The surface to be covered on this target, the DUF3223 domain-containing protein from Alphaproteobacteria, is a mixed one. A lysine-rich loop near the start of the chain lies beside a helix that carries more lysines. Next to these are the exposed edge of some strands, with an aromatic residue and an arginine, and a second helix that offers both charged and polar groups.

Target sequence: MGKKKPVNLSSGLTFEAAGKANAYFKKVLNDTPLDQAVSPDNLSNVLALYKDYCNAVPGHDVPHKPINVFRRWNNDERPNGSYVTTSCFYVHFDNGAEKAFSYSKAVSAIANHFG

The binder was an 83-residue minibinder of three helices, and this was the first baseline.

Starting binder sequence: SESISEVLARIRRRVNRKIRRLKAQPNPSVSEVQAVQNEMEDQLFEVWDEVDDDDEEKETMAVLEMFEEILSEIRRDVERRKQ

Predicted starting complex, target first:
């Protein structure tokens, strides 16, 4: 069939195609109440998604240990001055910082870099 | 069978119709906006399963980002009315 790019996470979780990975992390996000941490069962996979994303995009990483992931509203201002307001994953680090990331951009970057 | 561009065009028409209905409501709720976003994402992620080149993936991502922007504007309007 088509030449699907698999997504193989460092946690051991694998997907045959990027769309399946996207659907998986959409469910994880939507199952997490706003301003709450992702469930313990999902934490390692979402952290792996973030870490693998950072490895796929050189210079993207933060020099602190990611320890948790929350669901929060993100207000992302586009270069044209418009806004995208969506809920997304926020990684919490051991220094108290947090950083938003898009699971769909992460999946795409991982599929293109490692796949 | 249908090309990825033809599938995306059909999805754009379907989602745009749902957005028009949402904008026609006098008091849409945040949950109604989220339901449209969830349906849009479900359809686009099915397309993503069948994408096999970079141009098709970029087109699919662009459609997703376009609708996220439109739905975000509607969501902000809904939140303003709650003030």
């Amino acid at each position: 069939m088509g030449k699907k790019k698999p997504v193989n996470l460092s946690s051991g979780l694998t997907f045959e195609a990027a769309g399946k990975a996207n659907a998986y992390f959409k469910k994880v996000l939507n199952d997490t109440p706003l301003d709450q941490a992702v469930s313990p069962d999902n934490l390692s996979n979402v952290l792996a998604l973030y870490k693998d994303y950072c490895n796929a995009v050189p210079g993207h990483d933060v020099p602190h240990k990611p320890i948790n992931v929350f669901r929060r509203w993100n207000n992302d201002e586009r270069p044209n001055g418009s806004y995208v307001t969506t809920s997304c994953f926020y990684v919490h680090f051991d220094n108290g910082a947090e950083k938003a990331f898009s699971y769909s951009k992460a999946v795409s970057a991982i599929a293109n870099h490692f796949g | 069978s249908e090309s990825i561009s033809e599938v995306l065009a059909r999805i754009r028409r379907r989602v745009n119709r749902k957005i028009r209905r949402l904008k026609a409501q006098p008091n849409p709720s945040v949950s109604e906006v989220q339901a449209v976003q969830n349906e849009m994402e479900d359809q686009l992620f099915e397309v993503w399963d069948e994408v096999d080149d970079d141009d098709e993936e970029k087109e699919t991502m662009a459609v997703l980002e376009m609708f996220e922007e439109i739905l975000s504007e509607i969501r902000r309007d809904v939140e303003r009315r709650k003030q």

On the target, the loop contributed G2, K3, K4 and K5, the first helix ran from about A18 to N30, the strands supplied W73, R78 and S82 to T86, and the second helix gave Y103 to N112. The binder met this surface with helices 2 and 3. On helix 2, binder residues N38, E41 and D42 gathered around target K26. F45 rested among N22, K26 and Y103, and D49 reached G19 and K20. At the turn between the helices, D52 lay against G2. On helix 3, D54 paired with K5, E57 hydrogen-bonded to S108 and N112, and E69, S72, R75 and R76 ran along the strands.

Everything below is computed, not measured: a structure prediction model's interface score, rather than an assay, decided how each mutant compared.

## E41->W and S72->Q

With E41->W and S72->Q in place, the target was predicted to be engaged worse than by the baseline, which was kept. In the baseline, E41 on helix 2 lay along target K26 and formed a salt bridge with it. S72 on helix 3 touched V84 and T85, and its side chain hydrogen-bonded to the backbone of T85. The model could not place the mutant with confidence, so its new contacts cannot be read. Tryptophan has no charge to offer K26, which may have contributed, but the two mutations were not separated.

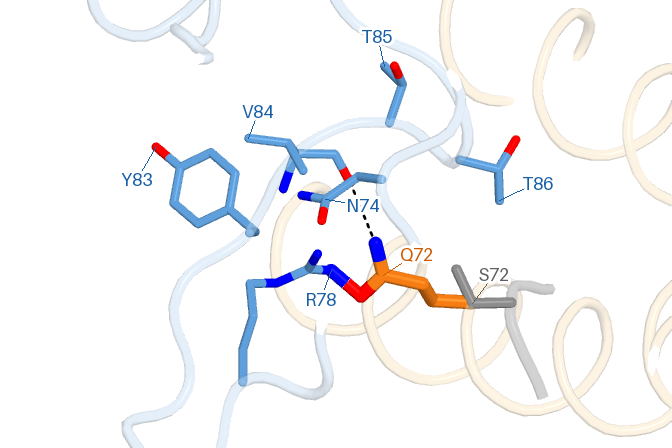
S72->Q beside target residues Y83, V84, T85 and T86, with the old side chain in gray, the new one in orange and the target in blue. The close-ups each come from a single predicted structure, whose polar contacts are dashed; the text goes by what most predictions agree on, which may be fewer bonds.

## E41->P

Predicted affinity class for E41->P: compromised. The baseline stayed as it was. This mutation came alone, so the loss belonged to position 41. The glutamate's contact and salt bridge with target K26 were at stake, and no reliable placement came back to show what replaced them. Proline is uncharged and sits poorly inside a helix, which probably explains the drop.

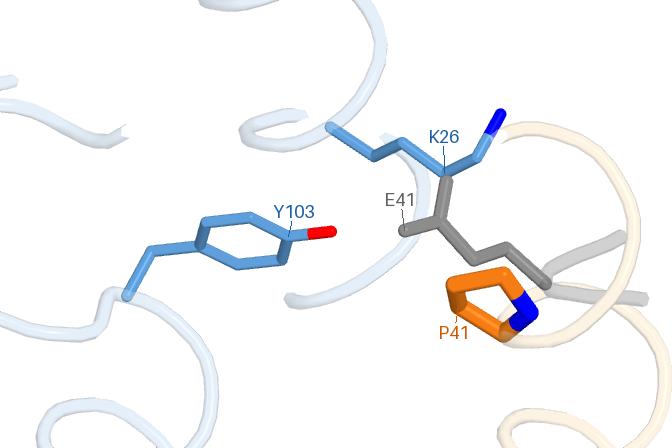
E41->P on helix 2, with target residues K26 and Y103.

## F45->T and D49->N

Predicted affinity after F45->T and D49->N stood below that of the baseline, which was retained. F45 had set its aromatic ring against target N22, K26 and Y103. One turn further along helix 2, D49 had done several jobs: a salt bridge with K20, side-chain hydrogen bonds to the backbone of G19 and K20, contact with G19, and a backbone hydrogen bond to K4. The mutant's pose was too uncertain to show which of these survived. Threonine is smaller than phenylalanine and asparagine lacks aspartate's charge, so both changes plausibly weakened the site, in shares that cannot be told apart.

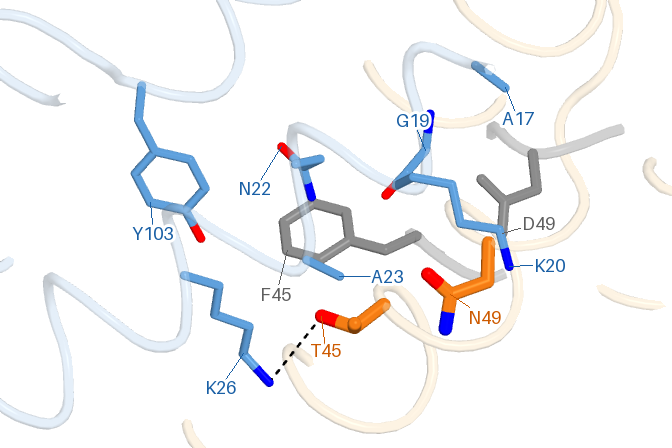
F45->T and D49->N facing target residues G19, K20, N22, K26 and Y103.

## E65->D and E68->Q

With E65->D and E68->Q in place, the target was predicted to be engaged about as well as by the baseline, which was not replaced. Both positions are on helix 3. E65 had only grazed target R78 and K105, and E68 had only grazed V84. In the mutant neither side chain kept a lasting contact, and nearby S72 lost its touch on V84. The original contacts were slight, so losing them probably cost little.

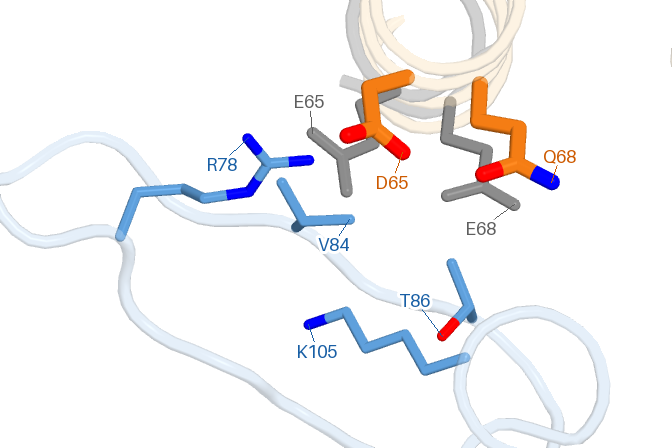
E65->D and E68->Q on helix 3, near target residues R78, V84, T86 and K105.

## N38->D and E65->Q

Predicted affinity class for N38->D with E65->Q: roughly unaltered. The baseline was again kept. N38, near the start of helix 2, had made a backbone hydrogen bond to target K26, lain against that lysine, and hydrogen-bonded to N30. D38 kept both K26 contacts but lost the one to N30. Q65 still brushed K105, though no longer R78. Elsewhere, D52 gained a hydrogen bond to the backbone of K3, and E57 a salt bridge with K5. These gains and losses may have offset one another.

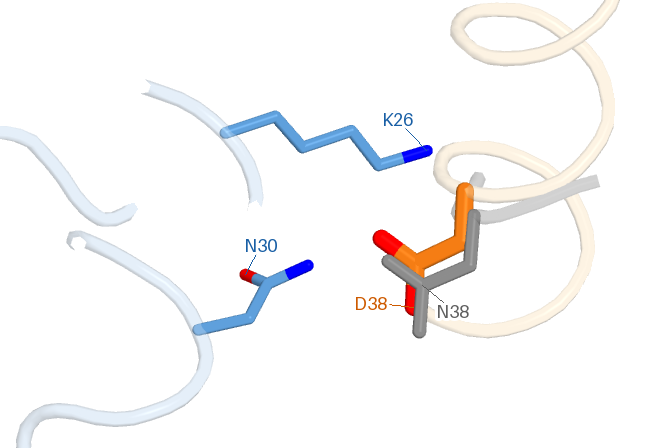
N38->D on helix 2, with target residues K26 and N30.

## N38->D and D52->I

Predicted affinity after N38->D and D52->I stood above that of the baseline, and this mutant became the new baseline. D38 held its backbone hydrogen bond to target K26 and this time also formed a salt bridge with it. In the loop, D52 had lain against G2, whereas I52 lay against K3. Binder residues D49, E57 and M61 gained contacts with A17, S108 and K105, while E69 and R76 lost hydrogen bonds to S82 and T85. The added negative charge beside K26 is a likely help. Even so, N38->D had made no clear difference in its earlier pairing, so the credit belongs to the pair.

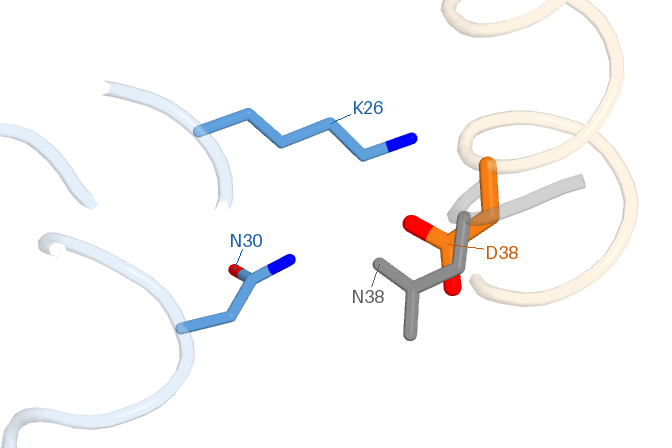
N38->D in its pairing with D52->I, shown with target residues K26 and N30.

## R75->L and R76->N

With R75->L and R76->N in place, the target was predicted to be engaged about as well as by the baseline, which was not replaced. R75, on helix 3, had hydrogen-bonded to target T85 and lain against it. L75 gave up the hydrogen bond but rested against both W73 and T85. At position 76, arginine and asparagine alike made only fleeting contact with the strand around Y83 and T85. Leucine's nonpolar contact with W73 may have made up for the lost hydrogen bond.

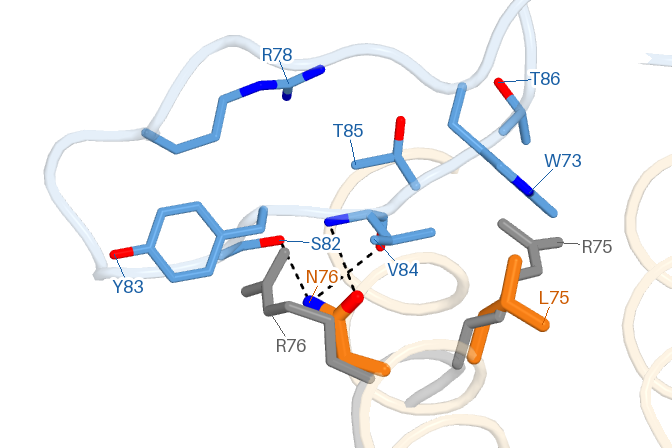
R75->L and R76->N along the target strands, with W73, S82, Y83, V84 and T85.

## V51->P and E79->M

Predicted affinity class for V51->P with E79->M: improved, and by a large margin. This mutant became the new baseline. V51, in the loop between helices 2 and 3, had just brushed target K5, while P51 lay against K3 and K4. Near the end of helix 3, E79 had held nothing on the target, and M79 settled against W73. F45 also gained contact with G19, while E57 stopped pressing on S108. A nonpolar methionine suits an aromatic tryptophan better than a charged glutamate does, which is a plausible part of the gain. The two mutations were never tested apart.

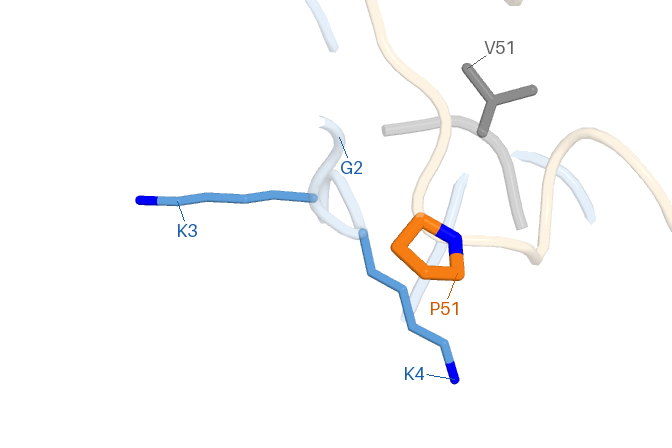
V51->P near target residues G2, K3 and K4, with the old binder laid onto the new pose.

## D53->K and D54->S

Predicted affinity after D53->K and D54->S stood far below that of the baseline, which was kept. D53, in the loop, had lightly touched target M1 and G2. D54, at the start of helix 3, had formed a salt bridge with K5. Neither K53 nor S54 held a lasting contact. The likeliest cause is charge: two acids were removed, and a lysine was added, next to a stretch of target lysines. The pair does not show which mutation did more harm.

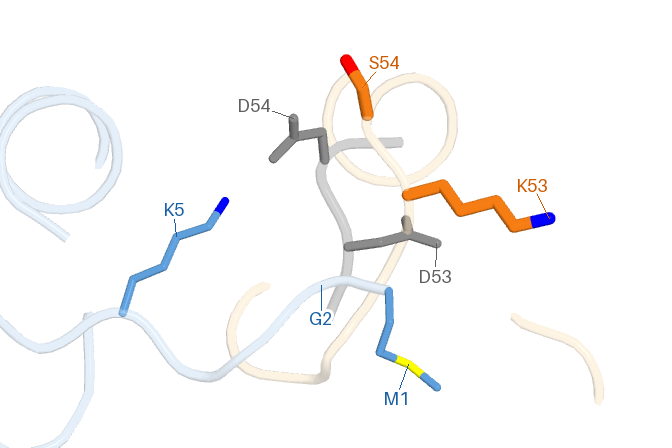
D53->K and D54->S beside target residues M1, G2 and K5.

## V7->A

With V7->A in place, the target was predicted to be engaged about as well as by the baseline, which stayed. V7 is on helix 1 and touched nothing on the target, and neither did A7. The one change at the interface was a backbone-to-backbone hydrogen bond between I52 and target K3. A small trim this far from the contact surface would be expected to matter little.

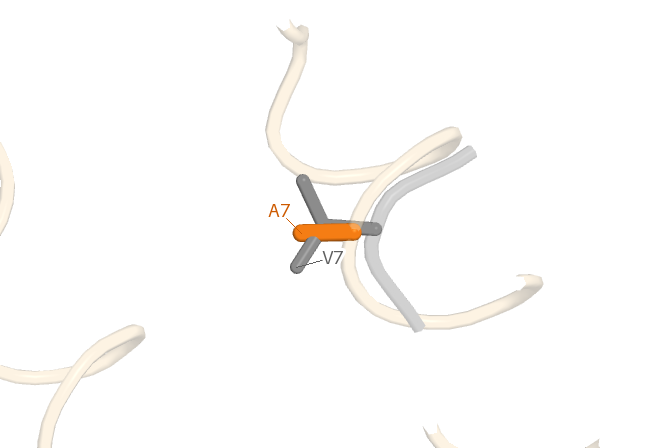
V7->A on helix 1, with no target residue close enough to be drawn.

## D49->L and E57->R

Predicted affinity class for D49->L with E57->R: badly compromised. The baseline was unchanged. D49 had held target K20 through a salt bridge, touched G19, and hydrogen-bonded to the backbone of both. E57, on helix 3, had hydrogen-bonded to S108. The model gave no trustworthy placement for either new side chain. Leucine cannot pair with K20, which may account for part of the fall, though E57->R came with it.

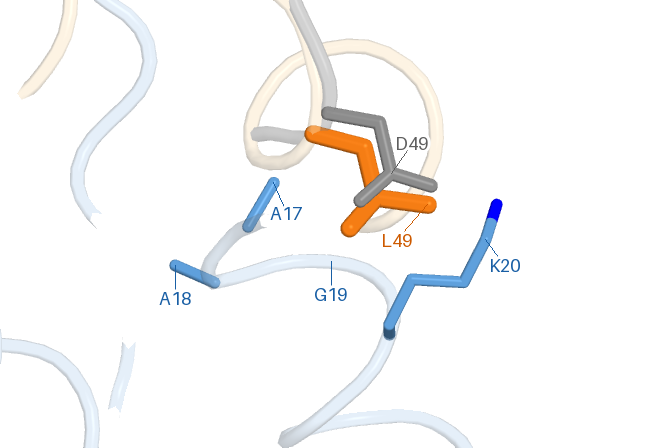
D49->L near target residues A17, A18, G19 and K20, with the mutant laid onto the earlier design's pose.

## E57->K and E65->K

Predicted affinity after E57->K and E65->K stood far below that of the baseline, which was retained. E57 had hydrogen-bonded to target S108, and in this baseline E65 formed a salt bridge with K105. The mutant could not be positioned reliably. A lysine at 65 would repel K105 rather than attract it, and that probably hurt, but the share due to position 57 is unknown.

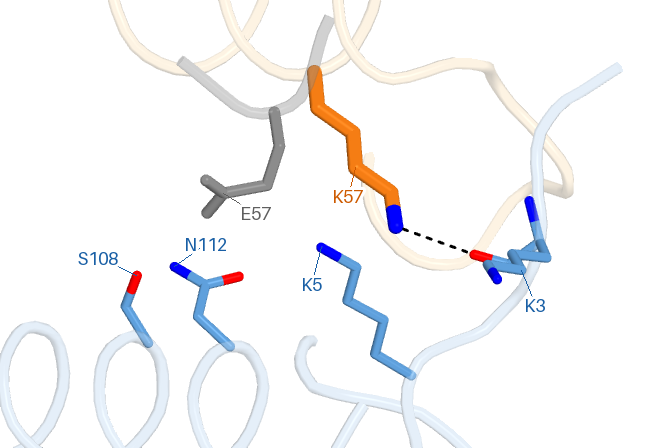
E57->K on helix 3, with target residues K3, K5, S108 and N112.

## S72->G

With S72->G in place, the target was predicted to be engaged better than by the baseline, and this mutant became the new baseline. S72 had touched target V84 and hydrogen-bonded through its side chain to the backbone of T85. G72 has no side chain to do either, yet a backbone-to-backbone hydrogen bond with T85 appeared. This mutation came alone, so the gain is its own. Glycine's small size may suit a helix lying close to the strand.

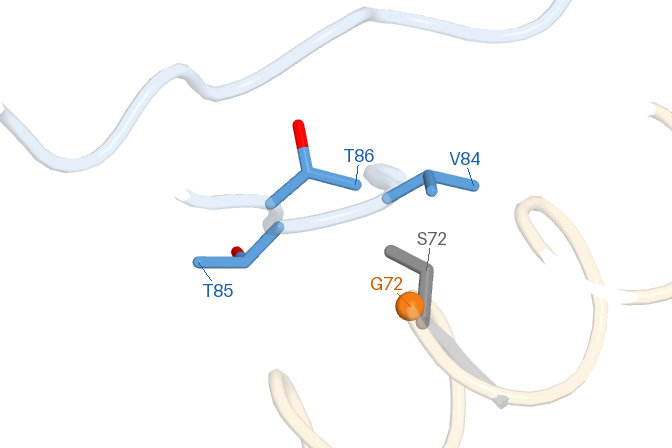
S72->G against target residues V84, T85 and T86.

## E57->M and R75->I

Predicted affinity class for E57->M with R75->I: compromised. The baseline was kept. M57 swapped the hydrogen bond to target S108 for contact with K5 and A111. I75 still lay against W73 and T85 but lost the arginine's hydrogen bond to the backbone of T85. W48 gained contact with N22, I52 gained a backbone hydrogen bond with K3, and F45 lost its contact with G19. The new nonpolar contacts apparently did not repay the polar ones given up.

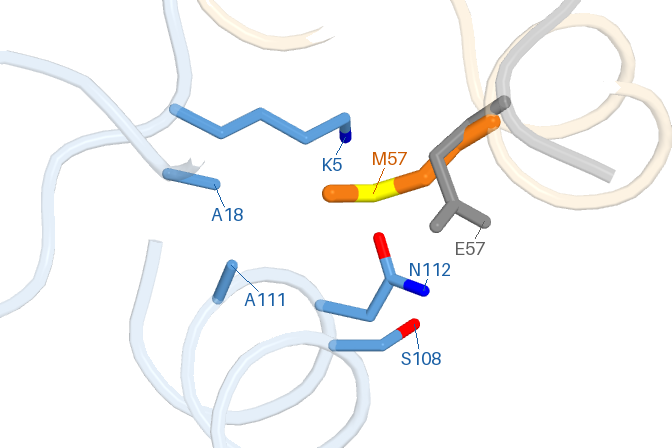
E57->M near target residues K5, S108, A111 and N112.

## D53->V and E69->D

Predicted affinity after D53->V and E69->D stood about level with that of the baseline, which was not replaced. V53 lay against target M1, where D53 had only skimmed G2. On helix 3, E69 had rested on R78, and D69 did the same while adding a salt bridge. R76 also picked up contact with V84. On paper these are all gains, and the contacts do not explain why the prediction failed to rise.

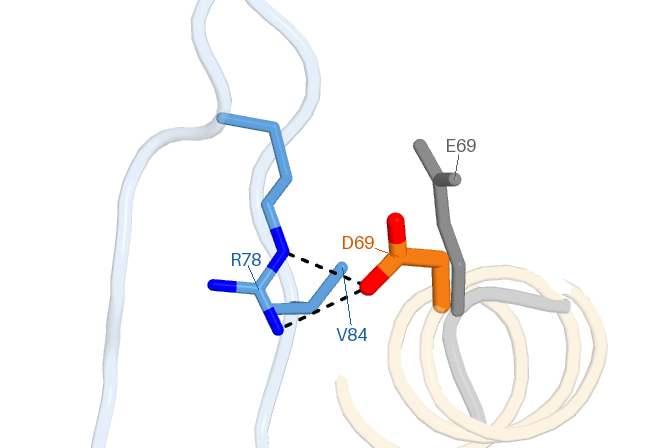
E69->D on helix 3, with target residues R78 and V84.

## D38->E and L64->A

With D38->E and L64->A in place, the target was predicted to be engaged far worse than by the baseline, which therefore stood. D38 had met target K26 through a backbone hydrogen bond, direct contact and a salt bridge, and had hydrogen-bonded to N30. L64, on helix 3, had only skimmed S104. No dependable pose was returned. Glutamate keeps the negative charge but is longer, so size may matter at 38, although L64->A could also be to blame.

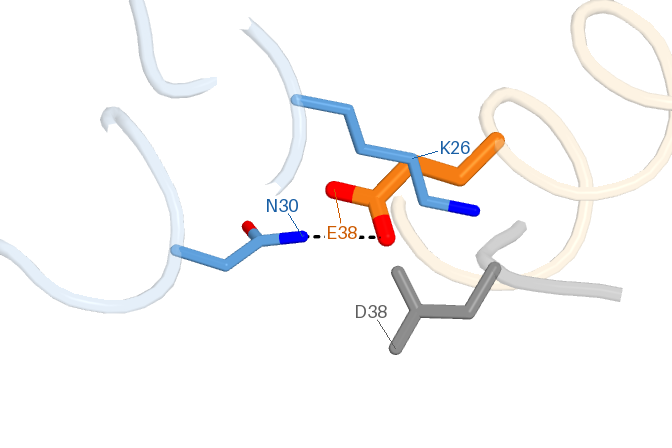
D38->E on helix 2, with target residues K26 and N30.

## The design that stood at the end

The best design overall was the S72->G mutant, which also carried N38->D, D52->I, V51->P and E79->M. Its predicted affinity was far above that of the starting binder.

Final binder sequence: SESISEVLARIRRRVNRKIRRLKAQPNPSVSEVQAVQDEMEDQLFEVWDEPIDDDEEKETMAVLEMFEEILGEIRRDVMRRKQ

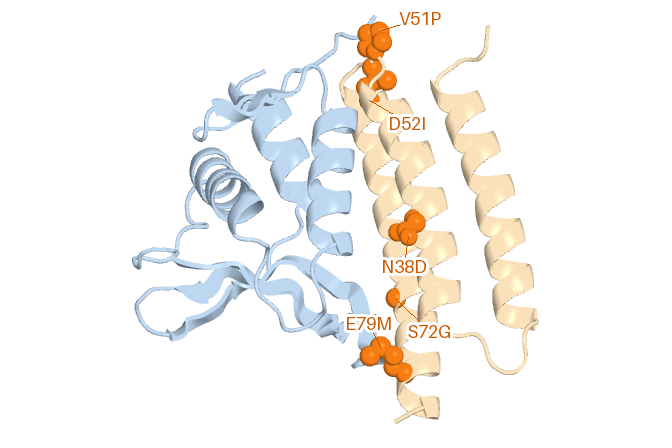
The whole final complex, with the target in pale blue, the binder in pale orange, and the side chains that differ from the start as orange spheres.

## What this target wants from a binder

The predictions favor acids opposite the target's lysines. Around K26, that means D38, E41 and D42. Only E41 was shown to matter by itself, through E41->P; at 38, aspartate was part of a gain and glutamate part of a large loss. D49 faces K20 and G19, and both of its replacements came in losing pairs. D54 faces K5 and E57 reaches S108, and every mutant that changed either one also lost, always with a second mutation present.

An aromatic residue at 45 is worth keeping, though its one replacement was tested together with a change at 49. Nonpolar side chains at 51 and 52 suit the loop at K3 and K4, and methionine at 79 suits W73, again on evidence from pairs. Position 72 favors something very small: glycine won alone, while glutamine was in a losing pair.

There is more freedom at 7, and apparently at 65 and 69 while they stay acidic or, at 65, at least uncharged. Position 53 accepted valine, and 75 and 76 accepted leucine and asparagine together. What to avoid is added positive charge facing the lysines: every mutant that introduced a lysine or arginine on helix 3 or the loop before it was predicted to fall far behind.